# Side-chain swaps in a minibinder for YbeY

The target is endoribonuclease YbeY from Alcaligenaceae.

Target sequence: MTMTNQSANHQPSFAAKQLSFNLQNASDSFVLQDDLSAEALEQVVLSTIQTVQSLYHSEFEQAEINLRIVDLEEARQLNHQYRHKDYATNVLTFEYGVDSAHTLSADIVICAAVVAQEALAQGKSLSHHFTHLLVHGTLHALGFDHLEETEAEEMEGLEIEILAGFTIKNPYL

Starting binder sequence: QPPEYDVLAYPPETPEEQALVDEYKVVYAEFKQAREDNAGKSREELFEILDPYWLKMFEIAEDLFELMQ

Modelled complex:
Amino acid sequence: MTMTNQSANHQPSFAAKQLSFNLQNASDSFVLQDDLSAEALEQVVLSTIQTVQSLYHSEFEQAEINLRIVDLEEARQLNHQYRHKDYATNVLTFEYGVDSAHTLSADIVICAAVVAQEALAQGKSLSHHFTHLLVHGTLHALGFDHLEETEAEEMEGLEIEILAGFTIKNPYL
Amino acid sequence: QPPEYDVLAYPPETPEEQALVDEYKVVYAEFKQAREDNAGKSREELFEILDPYWLKMFEIAEDLFELMQ
């Protein structure tokens, strides 16, 4: 694990005002409502940051997270550019790290149609699957990786904990 | 759980898979160093510096995914 563990003795929680969440819904088929409203998605990102900072020392005091929800055509163009494949992918994360002003920044791109297809295939609601992928992408933005089995277990444990706060069952069962 | 974004969490089972995992780890370490070395630069400058690393890491992960099918 590349993050340093520290006892959870930070008093002030990461607050909503420390997060700049910028959402672009560029998909004609995706509807921002209910558990997938703009406010709900911001809460998912905020809760992910709060959980990580409650358990780990972090170098950032502010976060700027851009989420772009795209359709199949744009997802395929991105996949063609970065993966040399002609199919759409579900999520891409671009991590910029922490700048000199102690602001962590990242871009997350999610293809709504692919996520909906996966949710159907896995017997999950769109809301639950999309939320899981957003948590996953946010953890990558925060510097988590799963190159070793123990790192993967740690990341999965965080996802399970965060998703439980949204009444979403463990996605790894 | 989408297999593509989780492919690196699965243990490699063949020498070819292990070689891709090893390559990914090298590129990821270089990516982190480049990001750290350029932490004071603008988001636009960082994108240009980091883009080749993202390209390579995504490519390796996709190749690994295809081998595991």

Every structure and binding outcome here is computed rather than measured.

## 1. p.Asp51Asn and p.Leu55Glu

What do these swaps in the binder's second helix do?

Prediction: Binding is essentially unchanged, so the starting design stays. Both positions stop packing against target Tyr82, and position 51 loses its hydrogen bond to it, suggesting these contacts are dispensable.

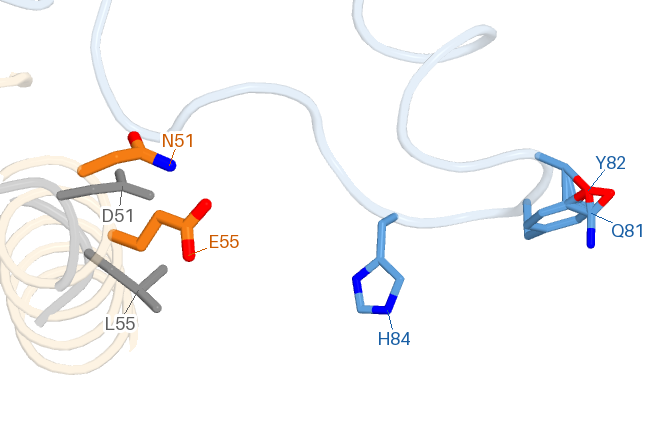
Swaps p.Asp51Asn and p.Leu55Glu (old side chains gray, new orange) with target Gln81, Tyr82 and His84 (blue). These views use one predicted model apiece and draw its polar contacts as dashes; only those that persist from model to model count as bonds in the text.

## 2. p.Phe47Met and p.Leu55Tyr

What if the second helix loses one ring and gains another?

Prediction: The mutant is computed to be unfavorable. Binder Phe47 lay against target Tyr96, and Leu55 against target Tyr82. The mutant cannot be placed reliably, and neither swap can be blamed alone.

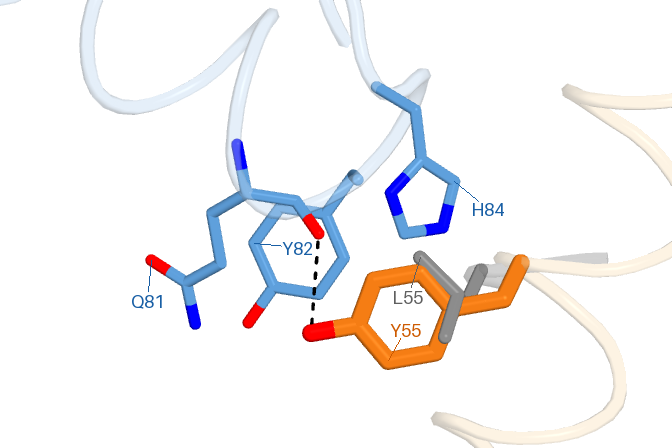
Swap p.Leu55Tyr with target Gln81, Tyr82 and His84.

## 3. p.Leu8Val

How does a shorter side chain fare in the binder's opening loop?

Prediction: It is predicted to impair binding. Leucine touched target Leu147, but the mutant's placement is uncertain, so contacts cannot explain the loss.

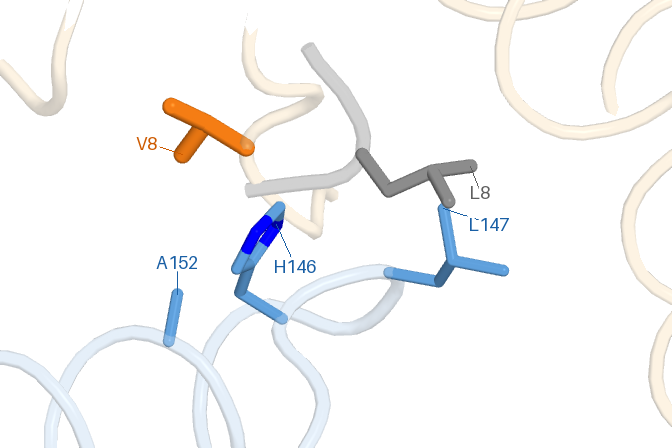
Swap p.Leu8Val with target His146, Leu147 and Ala152.

## 4. p.Ala39Arg and p.Gly40Asp

What happens when the loop between the binder's helices takes on charges?

Prediction: The modelled interaction gets much stronger, and both swaps are kept. Alanine only grazed the target, and glycine made no lasting contact. Now Arg39 rests against target Asp99 and Ser100, while Asp40 hydrogen-bonds to that serine's side chain and backbone. This added grip probably outweighs repulsion between binder Asp40 and target Asp99.

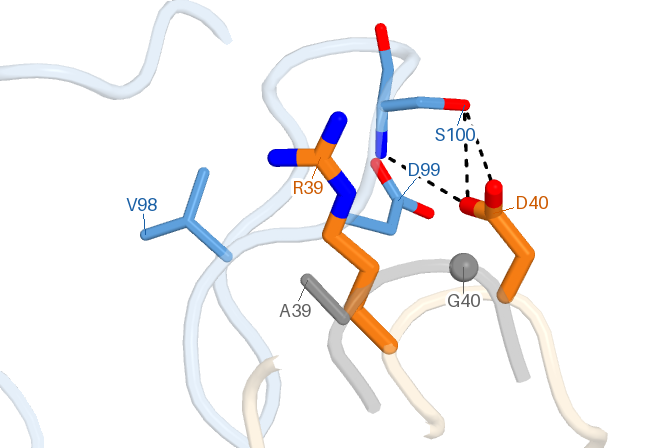
Swaps p.Ala39Arg and p.Gly40Asp with target Val98, Asp99 and Ser100.

## 5. p.Leu8Met and p.Asp40Asn

What follows from a flexible residue 8 and a neutral residue 40?

Prediction: This is a predicted loss against the best design so far. Methionine preserves the contact with target Leu147. Asparagine removes the like charge near target Asp99 but loses the hydrogen bonds to Ser100, a possible cause, though the swaps are not separated.

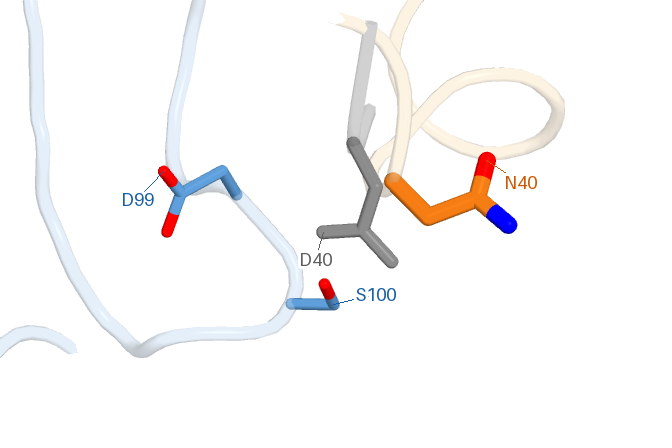
Swap p.Asp40Asn with target Asp99 and Ser100.

## 6. p.Glu62Gly

What does removing this second-helix side chain do?

Prediction: The swap is computed to be favorable and carries forward, although salt bridges to target Arg83 and Lys85 disappear. Binder Glu4 gains a hydrogen bond to target Thr89, Tyr5 meets target Leu133, and Glu59 forms a backbone hydrogen bond with target Tyr82. The binder may be seated better overall.

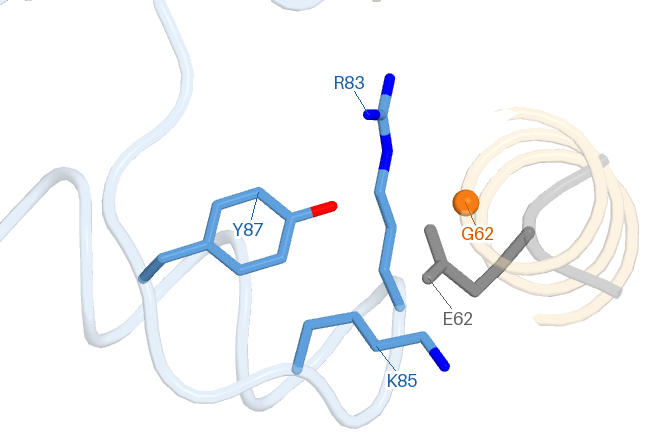
Swap p.Glu62Gly with target Arg83, Lys85 and Tyr87.

## 7. p.Arg35Lys

How do two positive residues compare in the first helix?

Prediction: With lysine, the modelled interaction gets weaker. The salt bridge to target Glu95 and packing against Tyr96 survive, but contact with target Gly97 goes. Contacts also shift elsewhere, leaving the cause unclear.

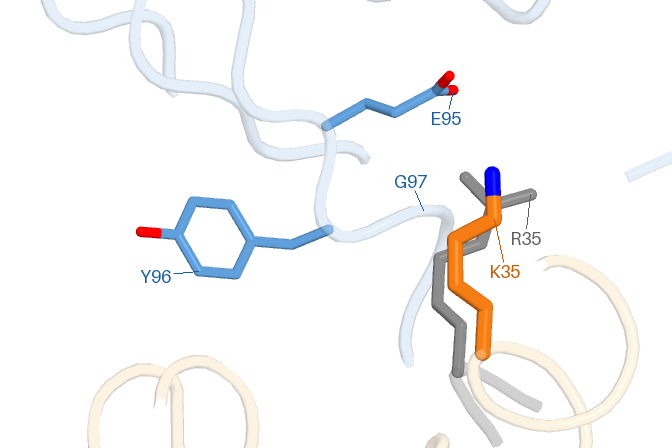
Swap p.Arg35Lys with target Glu95, Tyr96 and Gly97.

## 8. p.Glu4Phe and p.Arg35Lys

What if that lysine comes with a ring in the opening loop?

Prediction: By the model, this mutant is less likely to bind than the best design so far. Phenylalanine cannot reproduce glutamate's salt bridge to target Arg83 or its hydrogen bonds to target Tyr87 and Thr89. Lysine, unfavorable alone, obscures the ring's own cost.

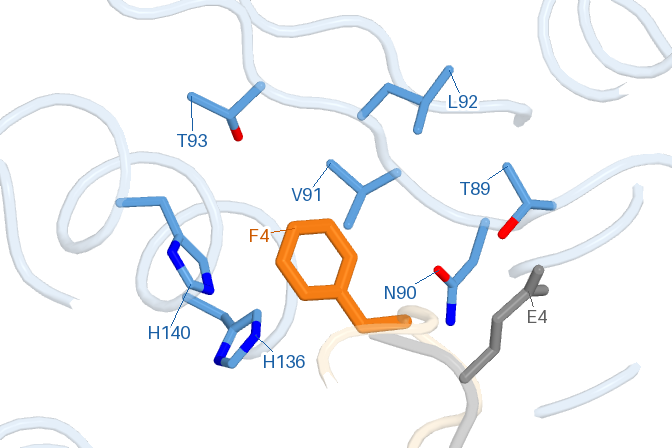
Swap p.Glu4Phe with target residues including Thr89, Asn90 and Val91.

## 9. p.Glu59Gly and p.Ala61Glu

What comes of moving a negative charge along the second helix?

Prediction: A predicted gain makes this the best design so far. Where alanine had no stable partner, Glu61 forms a salt bridge with target Arg83. Gly59 gives up packing against target His84 but keeps the backbone hydrogen bond to Tyr82. The new bridge plausibly helps, though neither swap is tested alone.

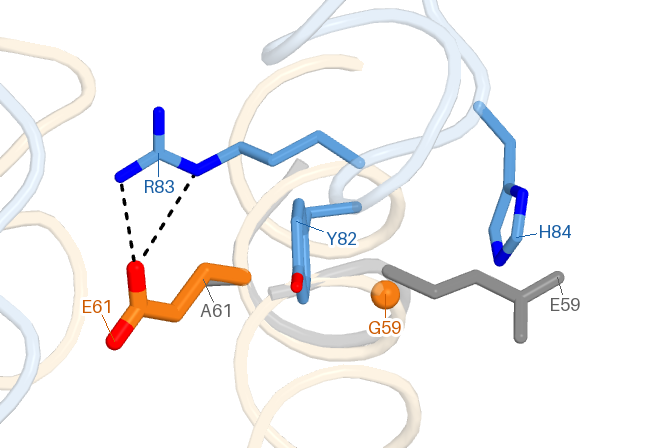
Swaps p.Glu59Gly and p.Ala61Glu with target Tyr82, Arg83 and His84.

## 10. p.Glu66Trp

How does a large aromatic fare near the second helix's end?

Prediction: It is computed to be unfavorable. Glutamate paired with the charge of target Lys85, which tryptophan merely brushes. Bulk seems a poor substitute for that salt bridge.

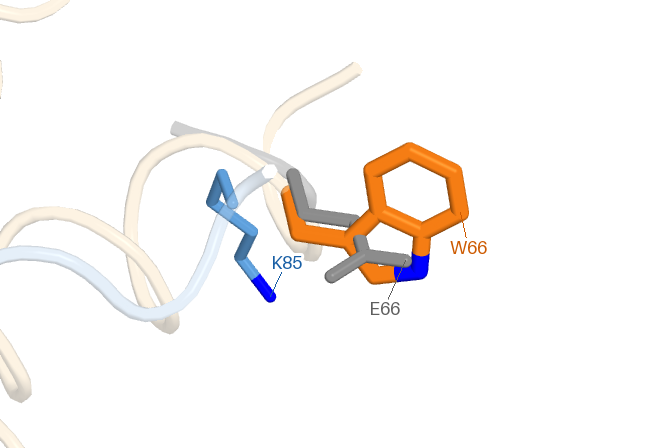
Swap p.Glu66Trp with target Lys85.

## 11. p.Trp54Met

What does methionine do midway along the second helix?

Prediction: The modelled interaction gets much weaker. Tryptophan spans target Tyr82, Phe94, Glu95 and Tyr96, whereas methionine reaches only Phe94. This largely aromatic patch appears to need a broad, flat partner.

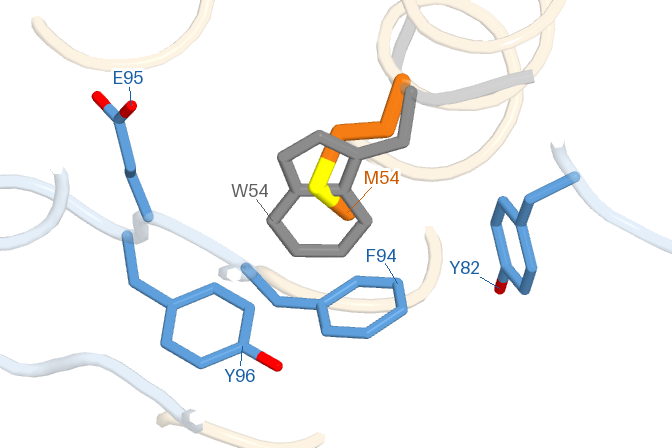
Swap p.Trp54Met with target Tyr82, Phe94, Glu95 and Tyr96.

## 12. p.Glu4Asp and p.Asp6Asn

What if one opening-loop acid is shortened and another neutralized?

Prediction: The pair is predicted to impair binding. Asp4 retains the links to target Arg83 and Thr89 but loses target Tyr87, while residue 6 still hydrogen-bonds to target His146. Shorter reach may matter, but so may the missing charge.

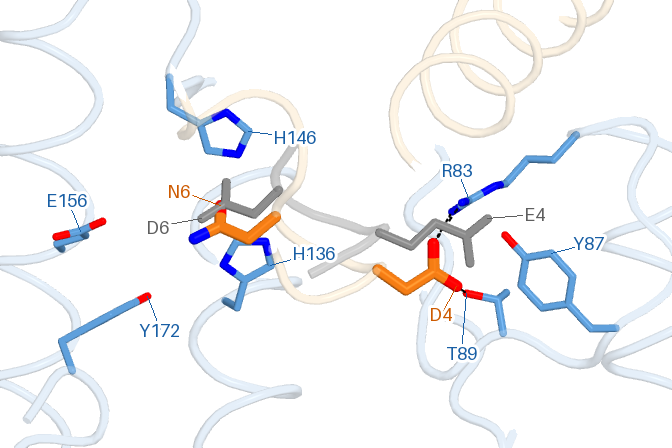
Swaps p.Glu4Asp and p.Asp6Asn with target residues including Arg83, Tyr87, Thr89 and His146.

## 13. p.Arg43Phe and p.Trp54Val

How do these hydrophobic replacements in the second helix fare?

Prediction: The predicted loss is large, and no reliable bound arrangement emerges. Phenylalanine cannot make arginine's salt bridges to target Glu64 and Asp107, and valine is probably too small for tryptophan's patch. Each swap's share is unknown.

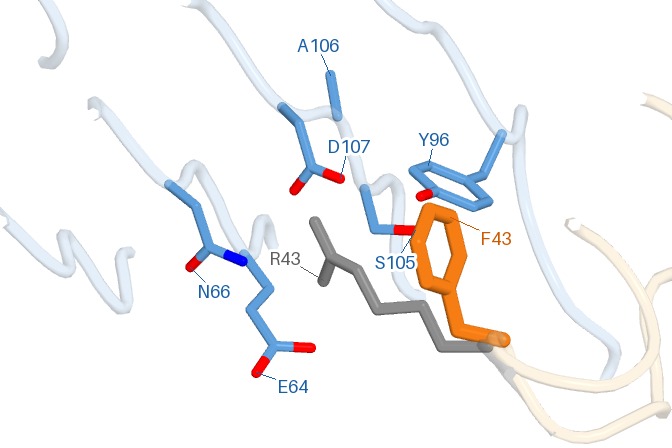
Swap p.Arg43Phe, overlaid on the earlier design's pose, with target residues including Glu64, Tyr96 and Asp107.

## 14. p.Phe58Asp

What does an acid do one turn beyond binder Trp54?

Prediction: The mutant is less likely to bind, by the model. Aspartate still touches target Tyr82 and Arg83 but loses Leu92 and Phe94. A small, charged group presumably suits these nonpolar strand residues poorly.

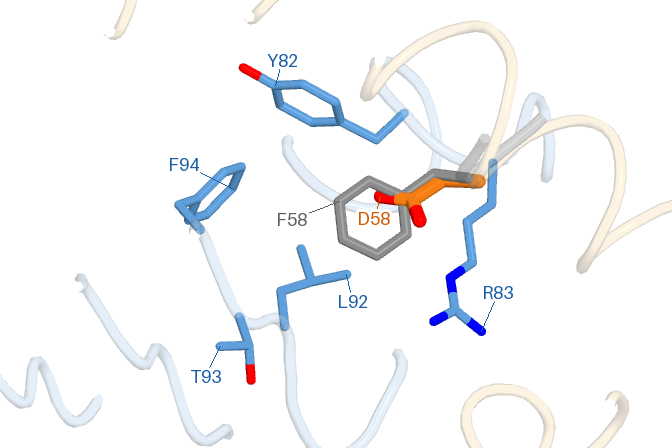
Swap p.Phe58Asp with target residues including Tyr82, Arg83, Leu92 and Phe94.

## 15. p.Tyr28Arg and p.Phe47Arg

What if arginine replaces a ring in each helix?

Prediction: Modelled binding holds level, and neither swap is kept. Position 28 trades a hydrogen bond to target Asp145, and packing there and at Leu147, for salt bridges to target Glu95 and Asp145. Position 47 stays against target Tyr96 and adds a hydrogen bond. Gains and losses may cancel.

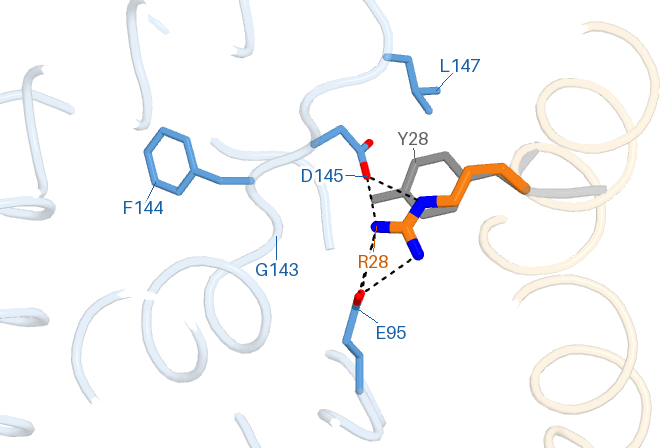
Swap p.Tyr28Arg with target residues including Glu95, Asp145 and Leu147.

## 16. p.Asp6His and p.Arg39Met

What follows from replacing these charged loop residues?

Prediction: The computed effect is neutral, so the best design so far stands. Residue 6 leaves target His146 for His136 and Tyr172. Methionine lacks arginine's hydrogen bonds to the backbone of target Val98 and Asp99 but still lies against Asp99 and Ser100, which may suffice.

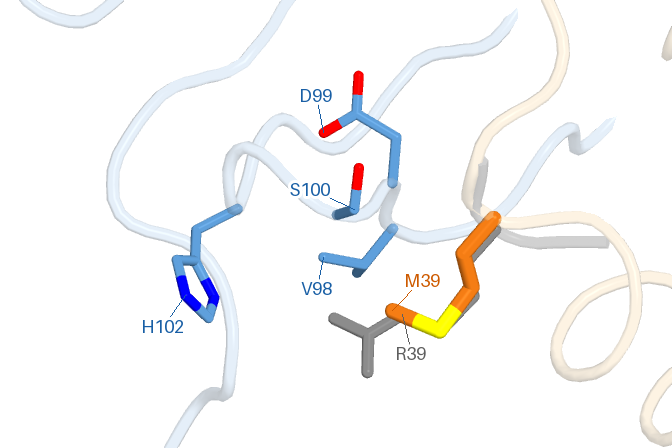
Swap p.Arg39Met with target Val98, Asp99, Ser100 and His102.

## 17. p.Lys25Tyr

How does tyrosine fare at this first-helix position?

Prediction: Expected binding is about the same, and lysine stays. Tyrosine keeps the contact with target Leu147, hydrogen-bonds to its backbone and reaches target His146. Binder Leu8 meanwhile loses that leucine, perhaps offsetting the additions.

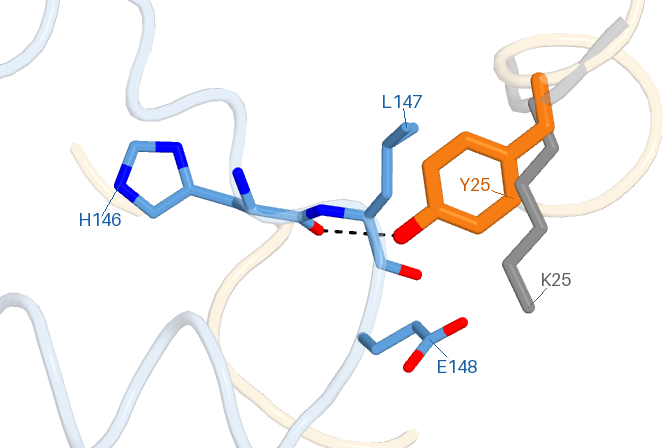
Swap p.Lys25Tyr with target His146, Leu147 and Glu148.

## 18. p.Leu8Gly and p.Arg35Gln

What if residue 8 loses its side chain and residue 35 its charge?

Prediction: The model shows no clear change, and the pair is not kept. Gly8 exchanges packing against target Leu147 for backbone hydrogen bonds with target His146 and Glu149. Gln35 replaces the salt bridge to target Glu95 with a hydrogen bond to its backbone. These new bonds may compensate.

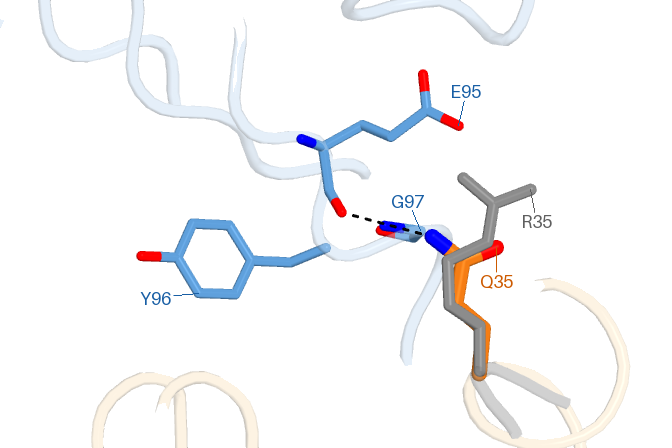
Swap p.Arg35Gln with target Glu95, Tyr96 and Gly97.

## The best design and what this target wants

Mutant 9 ranks highest and is predicted to bind far better than the start. It carries p.Ala39Arg, p.Gly40Asp, p.Glu59Gly, p.Ala61Glu and p.Glu62Gly.

Final binder sequence: QPPEYDVLAYPPETPEEQALVDEYKVVYAEFKQAREDNRDKSREELFEILDPYWLKMFGIEGDLFELMQ

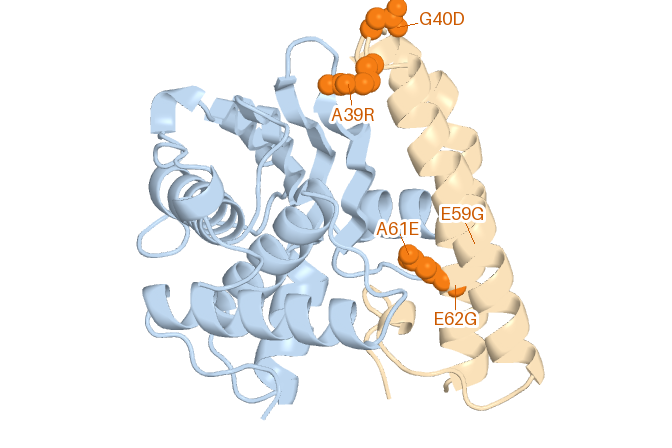
The final complex, with the target pale blue, the binder pale orange and side chains that differ from the start as orange spheres.

The predictions favor an aromatic center, with binder Trp54 above all, and also Phe58, covering the patch around target Tyr82 and Phe94. Around it they favor complementary charges: glutamates at binder positions 4 and 61 for target Arg83, Glu66 for target Lys85, and arginine over lysine at 35 for target Glu95. Binder Arg43 pairs with target Glu64 and Asp107, though it is never changed alone. The largest predicted gain comes with binder Arg39 and Asp40 together, against the target loop around Ser100.

In the combinations tried, the model tolerates changes at binder positions 25, 28, 47, 51 and 55, and it prefers glycine to glutamate at 62, so extra contacts do not guarantee a gain. It disfavors valine at 8, tryptophan at 66 and, most clearly, smaller side chains in place of the central aromatics.